# Designing a nanobody against a HicA-family toxin

An asparagine in a loop of the target lies against the nanobody's third binding loop, CDR3, and forms hydrogen bonds with its backbone. The target is an addiction module toxin of the HicA family from the Patescibacteria group, possibly a single domain of the protein. All structures and outcomes described here come from computation, not from experiment.

Target sequence: MSKLPQIKASSLLKFFAKQGFVVSRQVGSHARLIHPDGRKITIAIHNKPIALGTFNSILKQAKMDRKTFLKLFKK

Starting nanobody: QVQLQESGGGLVQAGESLRLSCAASGGTSDVELFGWFRQAPGKEREFVASITGDGSRTYAMDFVKGRFTISRDNSKNTLYLQMNSLKPEDTAVYYCAALVISDAGRLVAIVDYWGQGTQVTVSS

Here is the predicted structure of the unmutated complex.
């Protein structure tokens, strides 16, 4: 669990797009994604790995646990 | 650089079926996600269904689940939206879309490509 890989913003954006999240707008260096069920996440679009604390916050916003994320992200 | 062209719209009666097609060309190997959206008169454009660029996953909104199916042919150049059990509330312009996500610069580029739309009208 604590051994999550370094994840680029582009990879995380691609992942959430595949989960049905739609980009609703970009504000500065952040993209807002909205799932039709009402879940909303914000991802910084700087082309570098996302800090662990930020990554955990994004998963919380997406209501996704790490185990589920890791299983889906590798596919 | 991705070009999209929808076809297959028309006028049908409630309960009938219709298949929309989307011919895709250009840099289609770079597409992360293909999708269908729709816009009814006086309403915001809404997401309908999506399929990953490699065809491995699909997602559809609950309001069309079990009635609409998104698919791609084996050549990866054409998307379809099979619409069964059509209802008057499905009346809208339907758009094919492609999402490209690029990280070549300092910022991730998120680029949407859209077709011109095809009208679907469902009469009661």
């Amino acid at each position: 669990m604590s051994k999550l890989p370094q994840i680029k913003a582009s990879s995380l954006l691609k992942f959430f797009a595949k989960q049905g999240f739609v980009v609703s707008r970009q504000v500065g260096s952040h993209a807002r994604l909205i799932h039709p069920d009402g879940r909303k996440i914000t991802i910084a679009i700087h082309n570098k790995p996302i800090a662990l604390g930020t990554f955990n916050s994004i998963l919380k916003q997406a209501k996704m646990d790490r185990k589920t994320f890791l299983k889906l992200f590798k596919k | 650089q991705v070009q999209l062209q929808e076809s297959g719209g028309g006028l049908v009666q409630a309960g009938e079926s219709l298949r929309l097609s989307c011919a895709a060309s250009g840099g289609t190997s770079d597409v992360e996600l293909f999708g269908w959206f729709r816009q009814a008169p006086g309403k915001e454009r809404e997401f309908v269904a999506s399929i990953t660029g490699d065809g491995s996953r699909t997602y559809a909104m609950d309001f069309v689940k079990g009635r609409f199916t998104i698919s791609r042919d084996n050549s990866k150049n054409t998307l379809y939206l099979q619409m069964n059990s059509l209802k008057p509330e499905d009346t809208a312009v339907y758009y094919c879309a492609a999402l490209v996500i690029s990280d070549a610069g300092r910022l991730v580029a998120i680029v949407d490509y859209w077709g011109q739309g095809t009208q679907v009208t469902v009469s009661s």

Residues are numbered sequentially along each chain, not by an antibody scheme. A script chooses the mutations, and each candidate is built on, and compared with, the best design so far.

## 1. Positions 103 and 110

Q: In CDR3, Asp103 hydrogen-bonds to the target's Ser10 and, through its backbone, Asn47, while Ile110 rests on the target's Leu13 and Val23. What happens with lysine in place of Asp103 and arginine in place of Ile110?

A: Predicted affinity falls steeply, and no reliable binding pose emerges. A charge reversal and a charge on a hydrophobic patch could each be responsible.

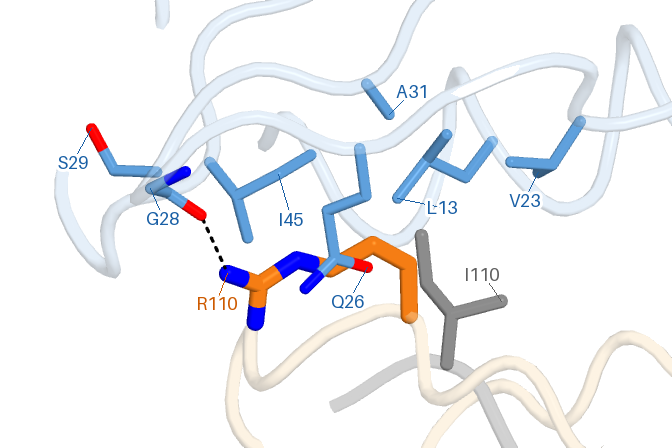
Arginine in place of Ile110 near Leu13, Val23 and Gln26, with the old side chain gray, the new one orange and target residues blue. Throughout, dashed lines are the polar contacts of just the one model drawn; the text goes by what most predictions agree on, which may be fewer bonds.

## 2. Positions 32 and 110

Q: Glu32 in CDR1 lies against the target's Lys14. How does valine in place of Glu32 fare, together with threonine in place of Ile110, the partner of target Leu13 and Val23?

A: This candidate ranks far lower, and its placement is uncertain. It gives up both an acid beside a lysine and some hydrophobic bulk, so neither mutation can be singled out.

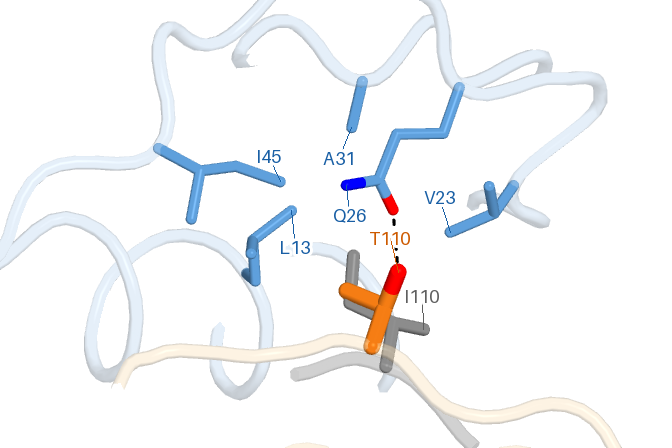
Threonine in place of Ile110, with the target's Leu13, Val23 and Ile45.

## 3. Position 101

Q: Ile101 in CDR3 touches the target's Leu13 and Lys14. What does aspartate in place of Ile101 do?

A: The modelled interface deteriorates badly, leaving no trustworthy pose. Although a lysine is nearby, the position probably needs a nonpolar side chain to cover Leu13, and burying a carboxylate is costly.

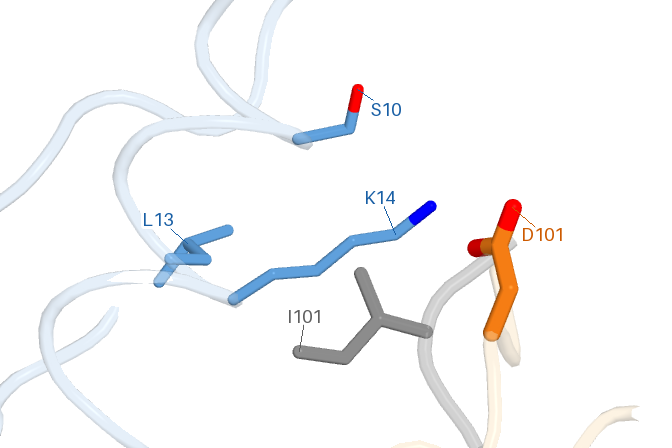
Aspartate in place of Ile101, overlaid on the earlier pose beside the target's Ser10, Leu13 and Lys14.

## 4. Positions 32 and 108

Q: Val108 in CDR3 nestles among the target's Ala9, Ser10, Leu13 and Ile45, pairing backbones with Ile45. What comes of leucine in place of Val108, plus tyrosine in place of Glu32, the neighbor of target Lys14?

A: The result is a much poorer predicted binder that cannot be placed with confidence. Leucine may crowd a snug site, or the missing acid may be to blame.

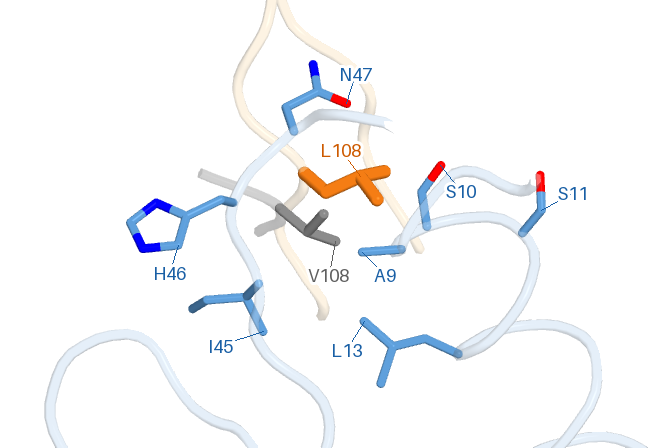
Leucine in place of Val108, overlaid on the earlier pose among the target's Ala9, Ser10, Leu13 and Ile45.

## 5. Positions 59 and 103

Q: Tyr59 in CDR2 leans on the target's Gly20 and His35, and Asp103 bonds to target Ser10 and Asn47. What about glutamine in place of Tyr59 and asparagine in place of Asp103?

A: The pair is predicted to diminish binding, and no dependable pose results. Losing either the ring or the negative charge might explain this. The starting nanobody remains the best design so far.

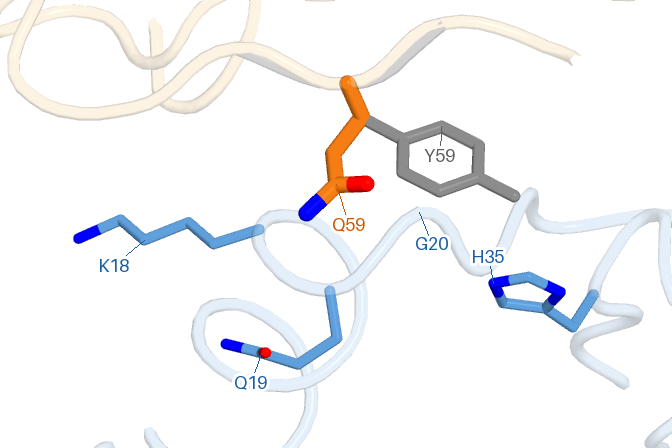
Glutamine in place of Tyr59, overlaid on the earlier pose near the target's Gly20 and His35.

## 6. Positions 59 and 107

Q: Leu107 in CDR3 contacts the target's Ile45 and His46, while Tyr59 meets target Gly20 and His35. What follows from leucine in place of Tyr59 and arginine in place of Leu107?

A: Predicted affinity rises, and both mutations are carried forward. Leu59 settles against the target's Gln19. Arg107 reaches another target loop, hydrogen-bonding to the backbone of Gly28 and touching Ser29, a job suited to its long arm and polar tip. The binder's Glu32 also gains a salt bridge with target Lys18. The credit cannot be divided between the mutations.

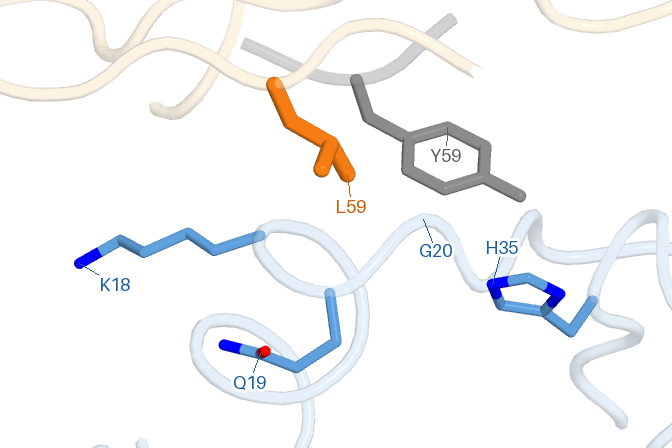
Leucine in place of Tyr59, with the target's Gln19, Gly20 and His35.

## 7. Position 59

Q: Leu59 now sits against the target's Gln19. How does valine in place of Leu59 compare?

A: It ranks lower. Val59 touches the target's Gly20 and Pro36 instead. Elsewhere, binder Glu32 and Leu33 lose their hold on Lys18, and Arg107 leaves Ser29, suggesting that the shorter side chain shifts how the whole nanobody sits.

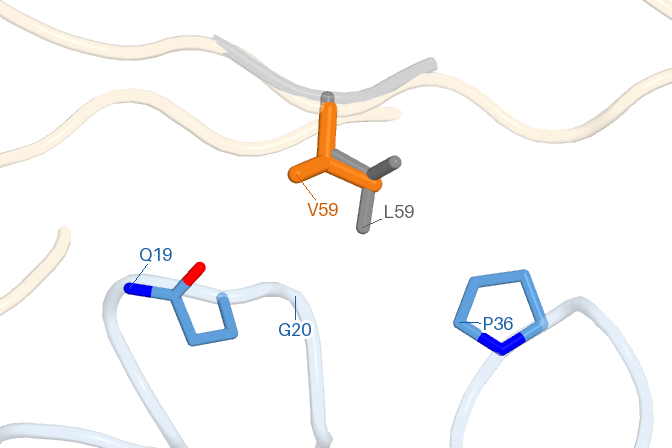
Valine in place of Leu59 near the target's Gln19, Gly20 and Pro36, with the earlier binder overlaid on the new pose.

## 8. Position 33

Q: Leu33 in CDR1 packs against Ala17 and Lys18 on a target helix. What is the effect of threonine in place of Leu33?

A: Predicted affinity drops sharply, with no convincing pose. Being shorter and more polar, threonine probably cannot reproduce leucine's fit against the alanine and the lysine's hydrocarbon stem.

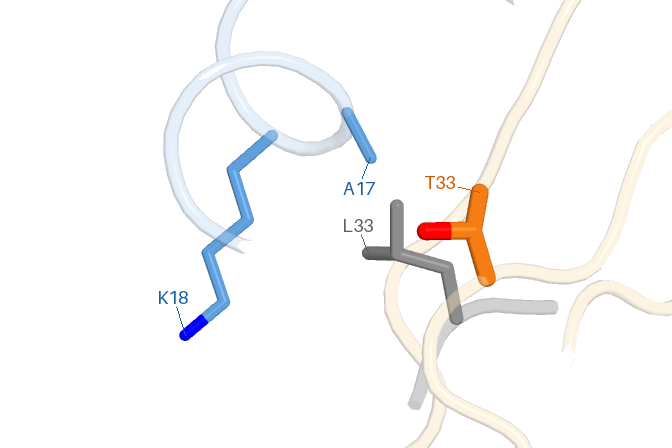
Threonine in place of Leu33, with the target's Ala17 and Lys18.

## 9. Position 106

Q: Arg106 in CDR3 makes a backbone-to-backbone hydrogen bond with the target's Asn47. What happens with proline in place of Arg106?

A: The modelled interface improves, and this candidate becomes the best design so far. Pro106 keeps the same bond, so the contacts do not explain the gain. Proline's ring may stiffen the loop in a shape that suits the target.

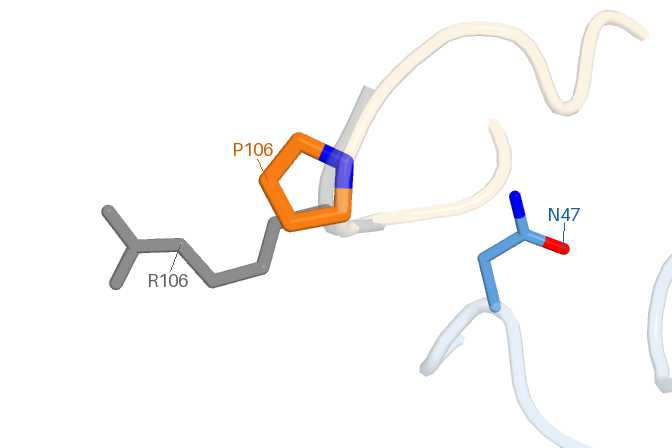
Proline in place of Arg106, beside the target's Asn47.

## 10. Position 57

Q: Arg57 in CDR2 only grazes the target's Gln19, Leu72 and Lys75. What does lysine in place of Arg57 do?

A: The ranking is essentially unchanged, and Arg57 stays. Lys57 just brushes Lys75, so swapping one positive side chain for another at this fringe seems to matter little.

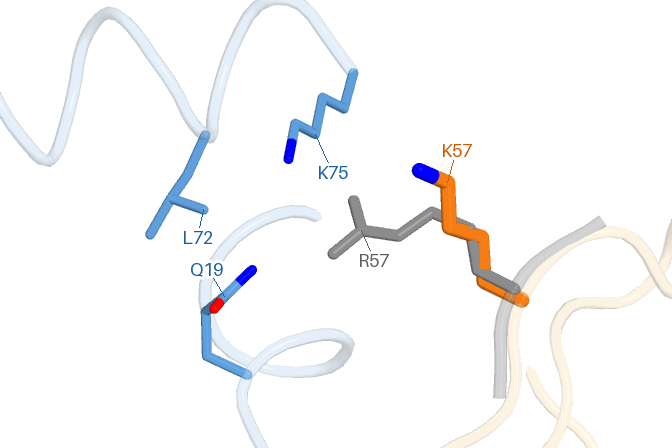
Lysine in place of Arg57, with the target's Gln19, Leu72 and Lys75.

## 11. Positions 57 and 59

Q: Arg57 skims the target's Gln19, Leu72 and Lys75, and Leu59 rests on Gln19. How do glutamate in place of Arg57 and proline in place of Leu59 fare?

A: They make a poorer predicted binder. Glu57 finds no lasting partner, and Pro59 makes only glancing contact with target Lys18. Lost packing on Gln19 is a plausible cause, as with valine, though the glutamate may contribute.

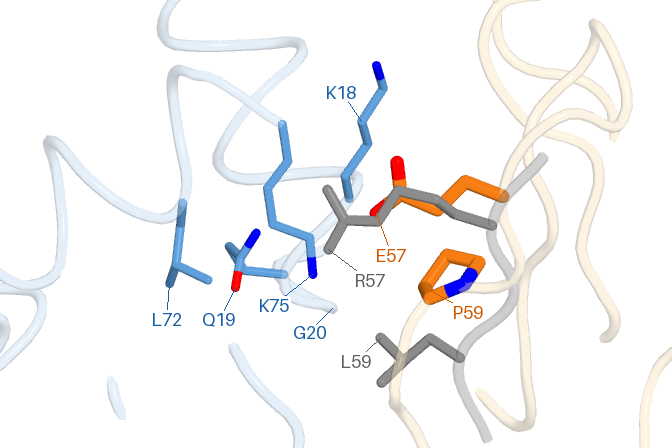
Glutamate in place of Arg57 and proline in place of Leu59, near the target's Lys18, Gln19 and Lys75.

## 12. Position 33

Q: Leu33 covers the target's Ala17 and Lys18. What comes of methionine in place of Leu33?

A: This candidate ranks far lower. Met33 touches the same residues, but the binder's Phe47 loses target Gly20, and Leu59 loses Gln19. Together with the threonine result, this suggests that leucine's shape matters and hydrophobicity alone is not enough.

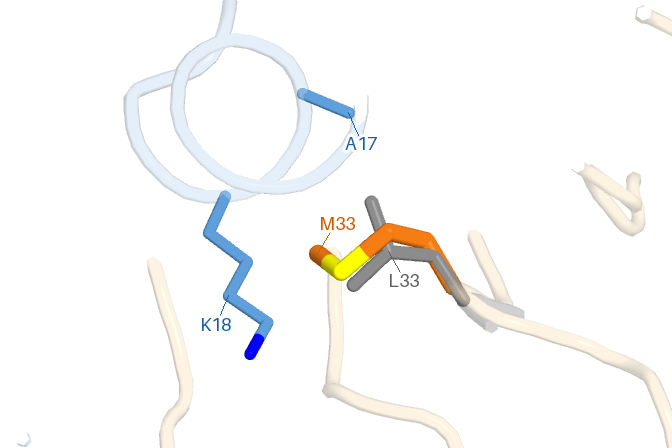
Methionine in place of Leu33, with the target's Ala17 and Lys18.

## 13. Positions 33 and 107

Q: Leu33 lies on the target's Ala17 and Lys18, and Arg107 bonds to the backbone of target Gly28. What if methionine in place of Leu33 comes with glycine in place of Arg107?

A: The modelled interface deteriorates severely, and no credible pose remains. Glycine has no side chain to reach Gly28, but methionine alone already carries a large penalty, so glycine's share is unclear.

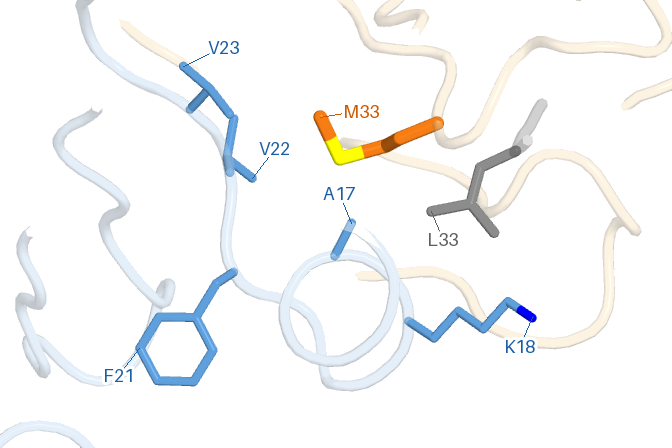
Methionine in place of Leu33, near the target's Ala17, Lys18 and Val22.

## 14. Positions 99 and 107

Q: Leu99 in CDR3 lightly brushes the target's Ala17, while Arg107 holds the backbone of target Gly28. What follows from glutamine in place of Leu99 and asparagine in place of Arg107?

A: Predicted affinity falls a long way. Gln99 packs against target Val23 and bonds to its backbone, but Asn107 merely grazes Asn47. The binder's Arg57 gains a bond to the Lys18 backbone, and Leu33 and Leu59 pick up Val22 and Gly20. Meanwhile Glu32 and Leu33 let go of Lys18, and Phe37 leaves Val22. The losses apparently outweigh the gains, and either mutation could drive the rearrangement.

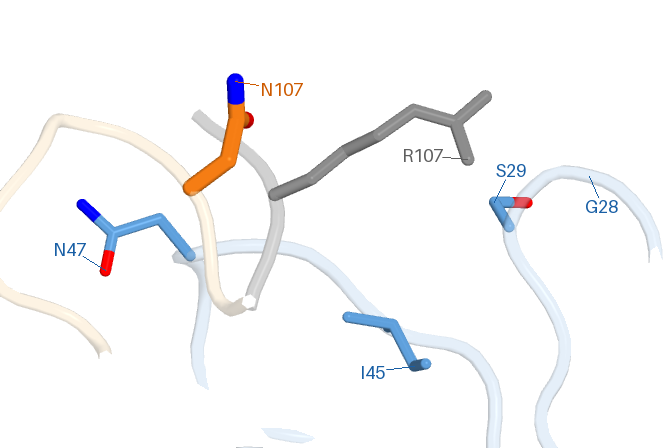
Asparagine in place of Arg107, with the target's Gly28, Ser29 and Asn47.

## 15. Position 32

Q: Glu32 now forms salt bridges with the target's Lys14 and Lys18. What does glutamine in place of Glu32 do?

A: It is predicted to diminish binding. Gln32 still lies against Lys14, but the salt bridges disappear. Because the side chains are nearly the same size, charge is the likely reason, which also fits the candidates carrying valine or tyrosine here.

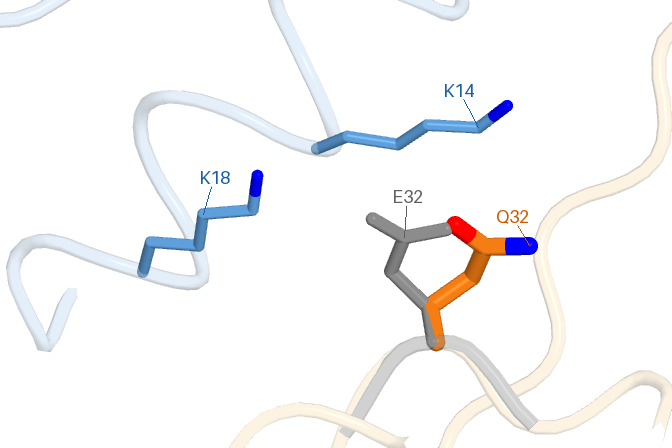
Glutamine in place of Glu32, with the target's Lys14 and Lys18.

## 16. Position 112

Q: Asp112 in CDR3 has no consistent contact with the target. How does tyrosine in place of Asp112 compare?

A: The candidate is a better predicted binder, and the mutation is kept. Tyr112 packs against target Val23 and hydrogen-bonds to its backbone. Tyrosine probably suits this strand because it combines reach, a nonpolar ring and a hydroxyl group.

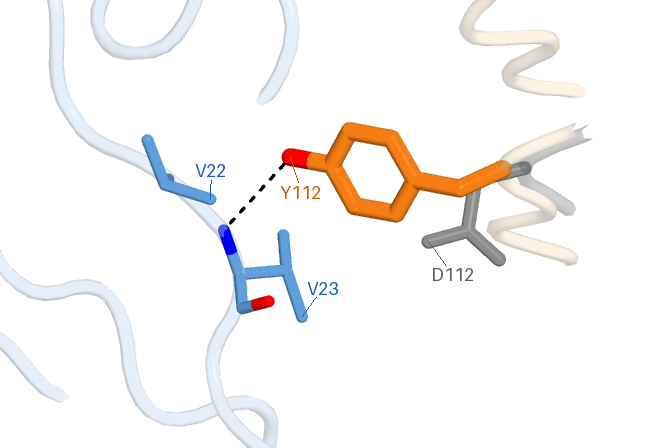
Tyrosine in place of Asp112, with the target's Val22 and Val23.

## What this target wants from a binder

Candidate 16 is the best design overall, carrying Leu59, Pro106, Arg107 and Tyr112. It ranks far higher than the starting nanobody, and its interface is modelled with confidence.

Final nanobody: QVQLQESGGGLVQAGESLRLSCAASGGTSDVELFGWFRQAPGKEREFVASITGDGSRTLAMDFVKGRFTISRDNSKNTLYLQMNSLKPEDTAVYYCAALVISDAGPRVAIVYYWGQGTQVTVSS

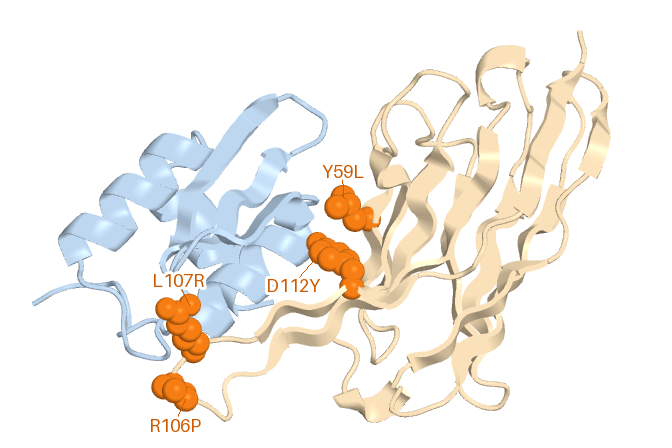
The final complex, with the target pale blue, the binder pale orange and side chains that differ from the start as orange spheres.

The predictions favor hydrophobic cover for the target's Leu13, supplied by the binder's Ile101, Val108 and Ile110, although only Ile101 is tested alone. CDR3 also pairs its backbone with target Ile45 and Asn47, with proline preferred over arginine at 106. Framework residues Phe37, Phe47 and Met61, never varied, cover target Val22 and Pro36.

Around that core, the predictions favor an acid at binder position 32 for target Lys14 and Lys18, leucine at 33 for Ala17 and Lys18, leucine at 59 for Gln19, and tyrosine at 112 for Val23. The best design also has Asp103 bridging to target Lys8 and Arg107 reaching Gly28, though neither is tested in isolation. Position 57 accepts arginine or lysine.

The predictions argue against a negative charge at 101, a neutral residue at 32, threonine or methionine at 33, and valine at 59. They also counsel against accepting a new hydrogen bond at the expense of established packing and salt bridges.